The starting design was an 87-residue minibinder of two helices joined by a loop, set against a bacterial DUF5655 domain-containing protein. All structures and binding effects described here were computed, and none was measured.

Target sequence: MVETQITIDSHFQGKGENVKVIYDRLLSSLRAFGHVHEAPKKGSIHLDHKSGFAGVYLRKNHILLHFRTEYAIDSSRIQKQQQLSARRFKHTVRLDGTSQIDSELLSWLKNAYLLAS

Starting binder sequence: SKEEEYKELEKEFDKLDFIYDILDVKIDDLRKYLKRLRKENGEDEEDEYSEEEQALYVILDILKIKREKTSEKMDKVEDKMEKLKKQ

Computed backbone of the complex, before any changes:
Amino acid sequence: MVETQITIDSHFQGKGENVKVIYDRLLSSLRAFGHVHEAPKKGSIHLDHKSGFAGVYLRKNHILLHFRTEYAIDSSRIQKQQQLSARRFKHTVRLDGTSQIDSELLSWLKNAYLLAS
Amino acid sequence: SKEEEYKELEKEFDKLDFIYDILDVKIDDLRKYLKRLRKENGEDEEDEYSEEEQALYVILDILKIKREKTSEKMDKVEDKMEKLKKQ
Repeated sequence: MVETQITIDSHFQGKGENVKVIYDRLLSSLRAFGHVHEAPKKGSIHLDHKSGFAGVYLRKNHILLHFRTEYAIDSSRIQKQQQLSARRFKHTVRLDGTSQIDSELLSWLKNAYLLAS
Repeated sequence: SKEEEYKELEKEFDKLDFIYDILDVKIDDLRKYLKRLRKENGEDEEDEYSEEEQALYVILDILKIKREKTSEKMDKVEDKMEKLKKQ
């Protein structure tokens, strides 16, 4: 068998086609903020500006998106929230479709992006 | 059981992930502090580092090494989890 290298494309093997559509739309929306570097890891894709601002875990038919903000977000959209320090909170949001990449989500991700400047 | 072993590996991964995130935040905060300090001191990229700045960059490097070692541990845990799925 050929040894598989970890790439962005390799993360999508075995995933539903909608997962890549969601990821591409998310990445395109984030790049409106500025430069975004994709850093593929073994189990996730890290999204970096000057430092990491978001993490993407691909599942068969959805995406789990992790990001950090300076405030705790009070929303039913947050599946998991973890305080890392006095002014840093890690959040997890599930994305099942591109319609969930809306102005609310992007406002949260803008805070995460600016923190990584 | 395999299920119990897998769940213990997930807990270990979550612990390491938490440590990674804390280190990542500390590294970023220190990087920003150093950037602000140099700006307040009227320094640009060509200027030499002060003794304080040199010490802080050493600390930054140490934190980056710890983050990398944490990442390596996470990779090993993921390898074990993947092997359990194949059994």

The binder's first helix lay across the target's strands. Its Asp17, Asp21, Asp24 and Asp29 formed salt bridges with a basic patch made of target Lys90, Arg68 and Arg88. Binder Phe18 rested on target Gln82 and Leu84, and binder Tyr20 on target His46. From the second helix, Asp75 and Asp79 reached Lys42 in a target loop.

## Round 1: Phe13Leu, Phe18Leu, Val25Ala, Glu78Gln

Phe13 had grazed target Tyr57, and Glu78 target Lys42 and Gly43. Phe18 had lain against target Gln82 and Leu84, and Val25 against target Arg68 and Arg88. Following these changes, the complex was predicted to be far less stable than the parent, the best design so far. No reliable binding pose emerged, possibly because smaller side chains left gaps along the first helix.

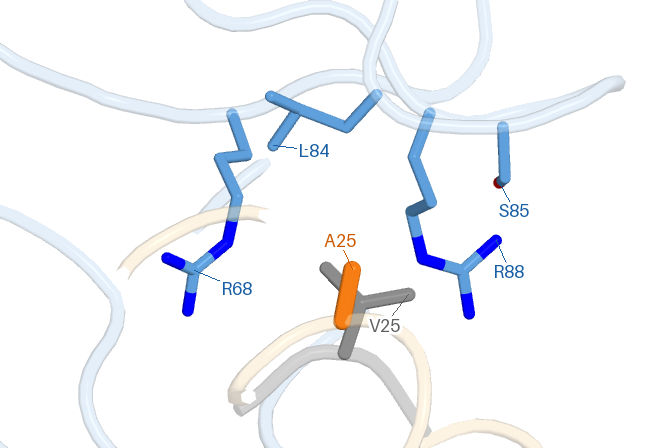
Val25Ala is shown near target Arg68, Leu84, Ser85 and Arg88, with the old side chain gray, the new one orange and target residues blue. The close-ups each come from a single predicted structure, whose polar contacts are dashed; the discussion ignores those that don't recur across predictions.

## Round 2: Phe13Tyr, Asp17Glu

Phe13 had only brushed target Tyr57, while Asp17 had paired with target Lys90. In this variant, predicted recognition of the target was better, and it became the parent. Both new residues hydrogen-bonded to Tyr57 and packed against it, and Glu17 kept the salt bridge. The added hydroxyl and the longer acid probably helped engage Tyr57, though their contributions could not be separated.

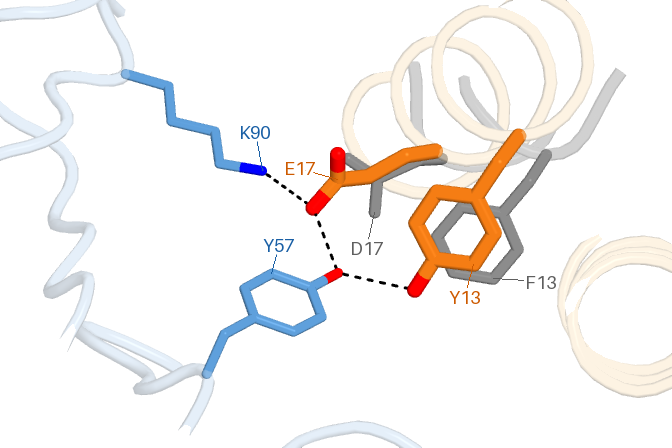
Asp17Glu and Phe13Tyr are shown with target Tyr57 and Lys90.

## Round 3: Glu17Lys, Phe18Ala

Glu17 had linked target Tyr57 and Lys90, and Phe18 had covered target Leu84. The mutant looked like a large step backward in predicted binding, and it could not be placed with confidence. A positive charge facing Lys90 and the loss of a hydrophobic ring were both plausible causes.

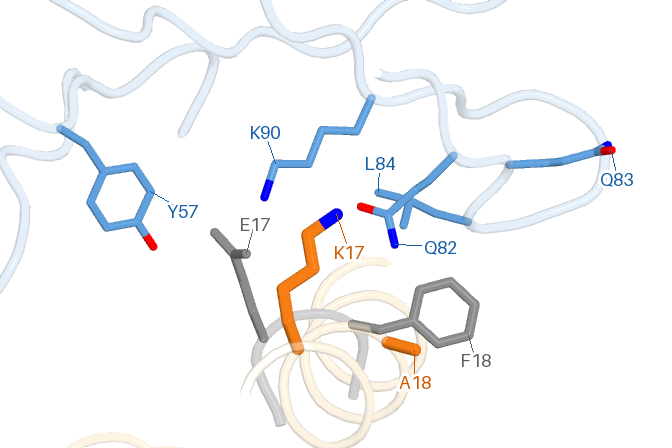
Glu17Lys and Phe18Ala are overlaid on the parent's pose beside target Tyr57, Leu84 and Lys90.

## Round 4: Asp24Gly, Lys86Ala

Asp24 had packed against target Arg68 in a salt bridge, whereas Lys86 had scarcely reached target Met1. Under these changes, predicted affinity moved downward. Neither new residue held a steady contact. The bridge from binder Asp21 to Arg68 also disappeared, as did the packing of binder Tyr13 and Glu17 on target Tyr57. Glycine removes the charge and favors a helix poorly, which may explain the spreading losses.

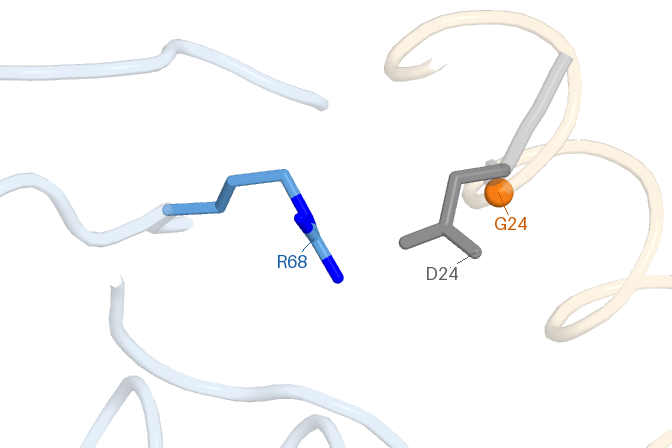
Asp24Gly is shown with target Arg68.

## Round 5: Glu17Gly, Asp24Gln

Glu17 had engaged target Tyr57 and Lys90, and Asp24 target Arg68. With both replaced, the modelled complex was much less stable. Gly17 made no lasting contact. Gln24 still lay on Arg68 and hydrogen-bonded to the backbone of target Gly52, but neutral side chains apparently could not replace the lost charge pairs.

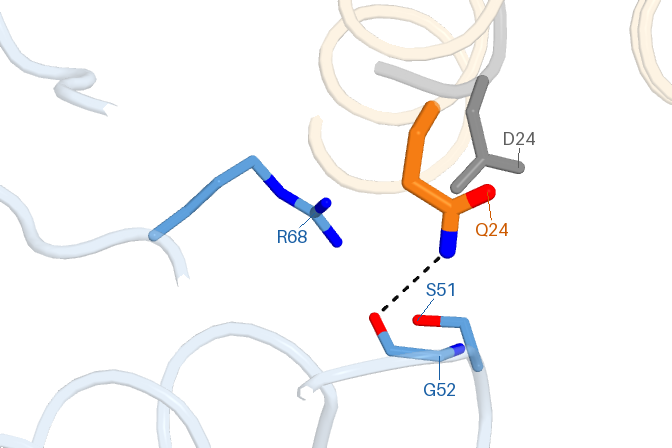
Asp24Gln is shown with target Ser51, Gly52 and Arg68.

## Round 6: Asp21Tyr, Arg31Gln

Asp21 had bridged target Arg68 and Lys90 while touching target Leu84. Arg31 had sat at the fringe, near target Lys50 and Ser51. Predicted recognition was far poorer, with no dependable pose. A bulky, neutral ring probably fitted badly where a small acid had joined two positive groups, although Gln31 may have contributed.

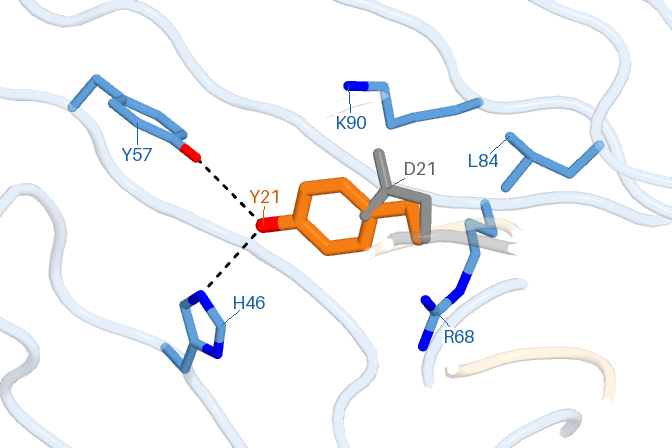
Asp21Tyr is shown among target His46, Tyr57, Arg68, Leu84 and Lys90.

## Round 7: Tyr13Leu, Asp29Gln, Arg31Ile, Glu78Gln

Tyr13 had hydrogen-bonded to target Tyr57, and Asp29 had paired with target Arg88. Arg31 had skimmed target Lys50 and Ser51, and Glu78 had rested on target Gly43. In the prediction, this mutant was a major setback and found no convincing placement. Losing the hydroxyl and the Arg88 salt bridge may have mattered, but no single change could be blamed.

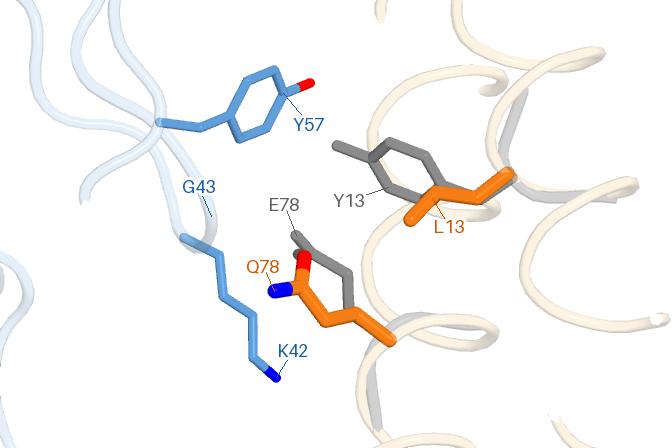
Glu78Gln and Tyr13Leu are overlaid on the parent's pose with target Lys42, Gly43 and Tyr57.

## Round 8: Tyr20Trp, Ile22Val

Tyr20 had packed against target His46, while Ile22 had barely met target Leu84. Computed affinity moved upward, and both changes were carried forward. Trp20 kept the contact with His46, and Val22 settled against Leu84. The broader indole ring may have covered the histidine better, or the shorter valine may have allowed a closer fit.

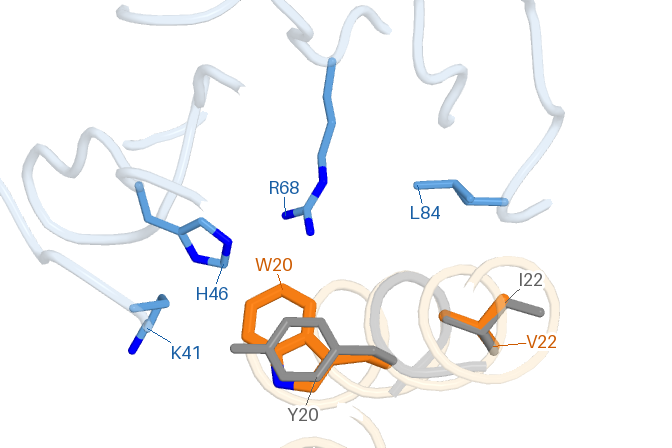
Tyr20Trp and Ile22Val are shown with target Lys41, His46, Arg68 and Leu84.

## Round 9: Trp20Tyr, Asp24Tyr

Trp20 had rested on target His46, and Asp24 had paired with target Arg68. Following these changes, the complex was predicted to be far less stable. Tyr20 still met His46. Tyr24 lay against target Ser51, Gly52 and Arg68 and hydrogen-bonded to the Gly52 backbone, but the salt bridge was gone, and binder Val25 lost its packing on target Arg68 and Leu84. Since earlier parents had carried Tyr20, position 24 was the likelier cause.

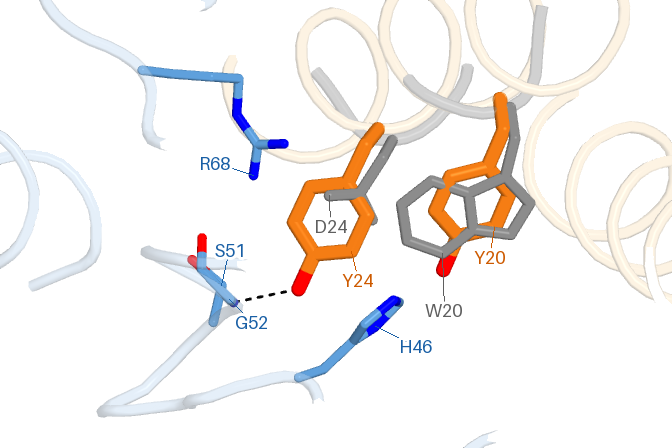
Asp24Tyr and Trp20Tyr are shown with target His46, Ser51, Gly52 and Arg68.

## Round 10: Asp21Thr, Asp24Glu, Asp75Glu, Glu82Lys

Asp21 had bridged target Arg68 and Lys90, Asp24 had shared Arg68, and Asp75 had touched target Lys42. Glu82 had no steady partner. Predicted recognition was much poorer, and the pose was uncertain. Removing one central acid while lengthening its neighbor could have disrupted the charge network.

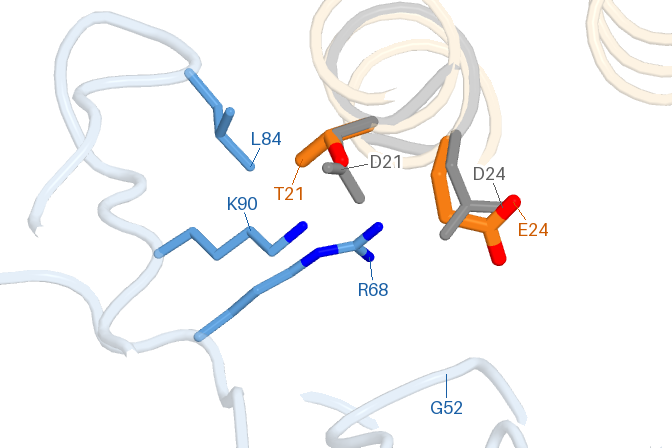
Asp21Thr and Asp24Glu are overlaid on the parent's pose with target Gly52, Arg68, Leu84 and Lys90.

## Round 11: Asp14Glu, Asp44Ala, Ser71Gln, Glu78His

Asp14 had grazed target Lys80, and Glu78 had hydrogen-bonded to the backbone of target Gly43. Asp44, in the binder's loop, and Ser71 had no regular contacts. The mutant looked like an improvement in predicted binding and became the parent. His78 hydrogen-bonded to the backbone of target Lys42 and packed on Lys42 and Gly43. Glu14 and Gln71 only brushed target Lys80 and Lys41, respectively, and Ala44 remained without a partner. The histidine's fit against the loop was a plausible explanation, but it was never tested alone.

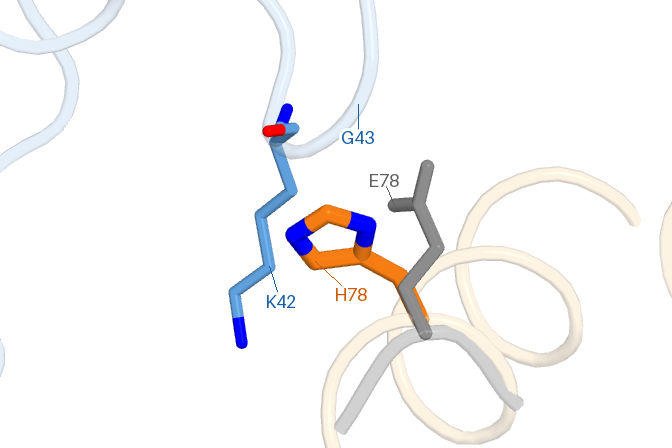
Glu78His is shown with target Lys42 and Gly43.

## Round 12: Leu16Val, Glu51Ala

Neither binder residue had held a steady contact with the target. Under these changes, predicted affinity stayed about the same, and the parent was retained. The replacements also lay clear of the target, which probably explained their small effect.

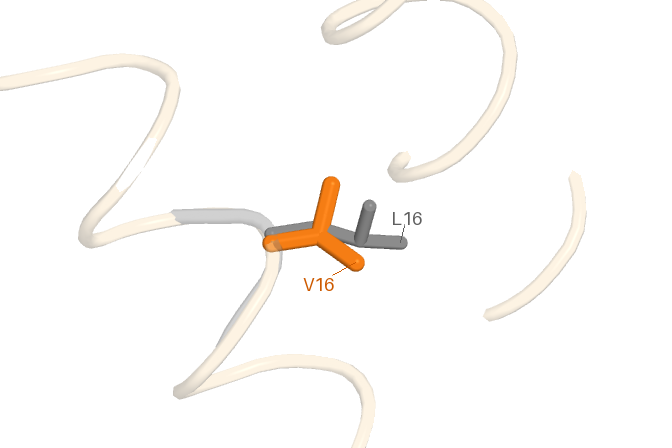
Leu16Val is shown, with no target residue close enough to draw.

## Round 13: Glu17Arg, Lys86Glu

Glu17 had joined target Tyr57 and Lys90, while Lys86 had no steady contact in this parent. The modelled complex became less stable. Arg17 preserved the hydrogen bond and packing with Tyr57 but put a positive charge beside Lys90, and binder Tyr13 lost its hold on Tyr57. Glu86 stayed out of contact, so repulsion in place of a salt bridge seemed the likely reason.

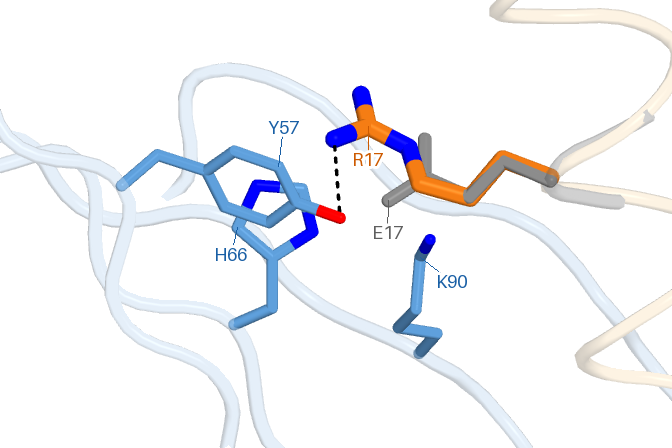
Glu17Arg is shown with target Tyr57, His66 and Lys90.

## Round 14: Trp20Asn, Gln71Tyr

Trp20 had covered target His46, and Gln71 had just reached target Lys41. In this variant, predicted recognition was far poorer. Asn20 lost steady contact, and Tyr71 packed on His46 instead. The hydrogen bond from binder Tyr13 to target Tyr57 also vanished. A ring supplied by the second helix apparently could not substitute for one at position 20.

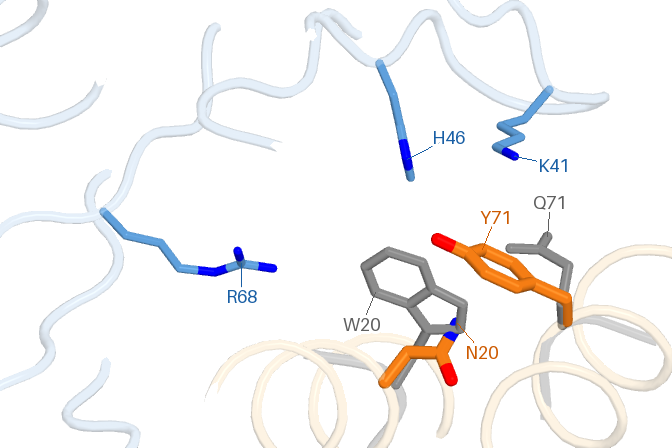
Gln71Tyr and Trp20Asn are shown with target Lys41, His46 and Arg68.

## Round 15: Phe18Leu, Asp21Val

Phe18 had packed on target Leu84, and Asp21 had paired with target Arg68 and Lys90. The mutant looked like a step backward in computed binding. Leu18 only skimmed target Gln82 and Leu84. Val21 nestled against Arg68, Leu84 and Lys90 but could form no salt bridges. Weaker packing and lost charge pairing could each have contributed.

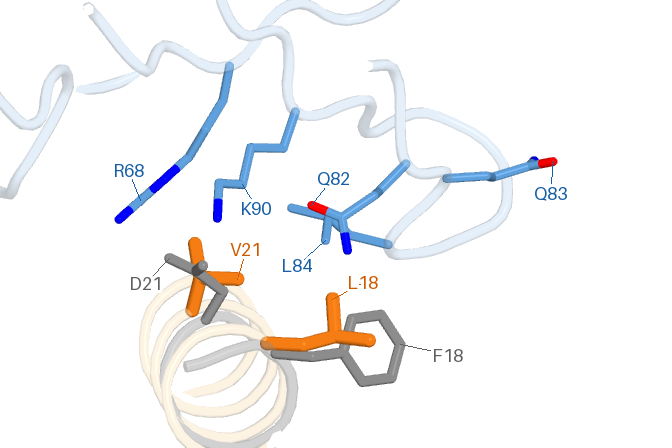
Asp21Val and Phe18Leu are shown with target Arg68, Gln82, Gln83, Leu84 and Lys90.

## Round 16: Tyr13Phe, Glu17Asp, Asp24Glu, Asp29Glu

Tyr13 and Glu17 had held target Tyr57, and Glu17, Asp24 and Asp29 had paired with target Lys90, Arg68 and Arg88, respectively. Predicted affinity moved sharply downward. Phe13 barely reached Tyr57. Asp17 and Glu24 kept their salt bridges, and Asp17 its hydrogen bond, but both lost their packing. Glu29 left Arg88 for a hydrogen bond to target Ser85. Every charge had been conserved, which suggested that side-chain length and the tyrosine hydroxyl could matter as well.

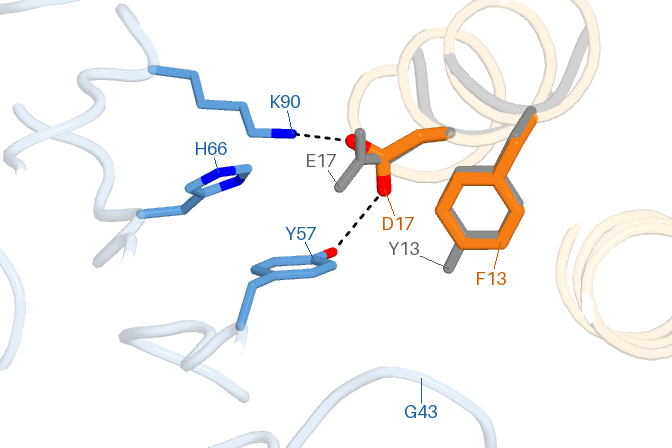
Glu17Asp and Tyr13Phe are shown with target Gly43, Tyr57, His66 and Lys90.

## The final design

The best design came from round 11 and combined Phe13Tyr, Asp14Glu, Asp17Glu, Tyr20Trp, Ile22Val, Asp44Ala, Ser71Gln and Glu78His. It was predicted to bind far better than the starting design, with a confidently modelled interface.

Final binder sequence: SKEEEYKELEKEYEKLEFIWDVLDVKIDDLRKYLKRLRKENGEAEEDEYSEEEQALYVILDILKIKREKTQEKMDKVHDKMEKLKKQ

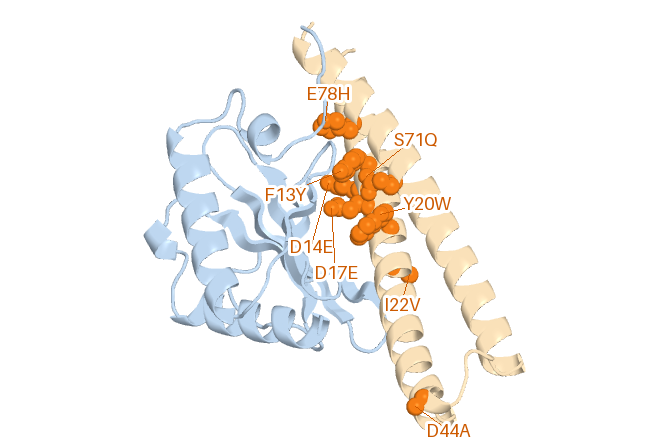
The final complex is shown with the target pale blue, the binder pale orange and the side chains that differ from the start as orange spheres.

The predictions favored a row of acids on the binder's first helix: Glu17 facing target Lys90, Asp21 between target Lys90 and Arg68, Asp24 on target Arg68, and Asp29 on target Arg88. Around these, they favored Tyr13 hydrogen-bonding to target Tyr57, an aromatic ring such as Trp20 on target His46, and hydrophobic Phe18, Val22 and Val25 against target Leu84. On the second helix, the best design placed Asp75, His78 and Asp79 against the target's Lys42 loop.

Most changes were tested in combination, so these preferences remain inferences. The predictions argued against a positive charge at binder position 17, glycine in the contact helix, neutral replacements for the central acids, and smaller side chains in place of the interface rings. Even exchanges between aspartate and glutamate called for care, since this target appeared to favor both the charge and the reach to place it.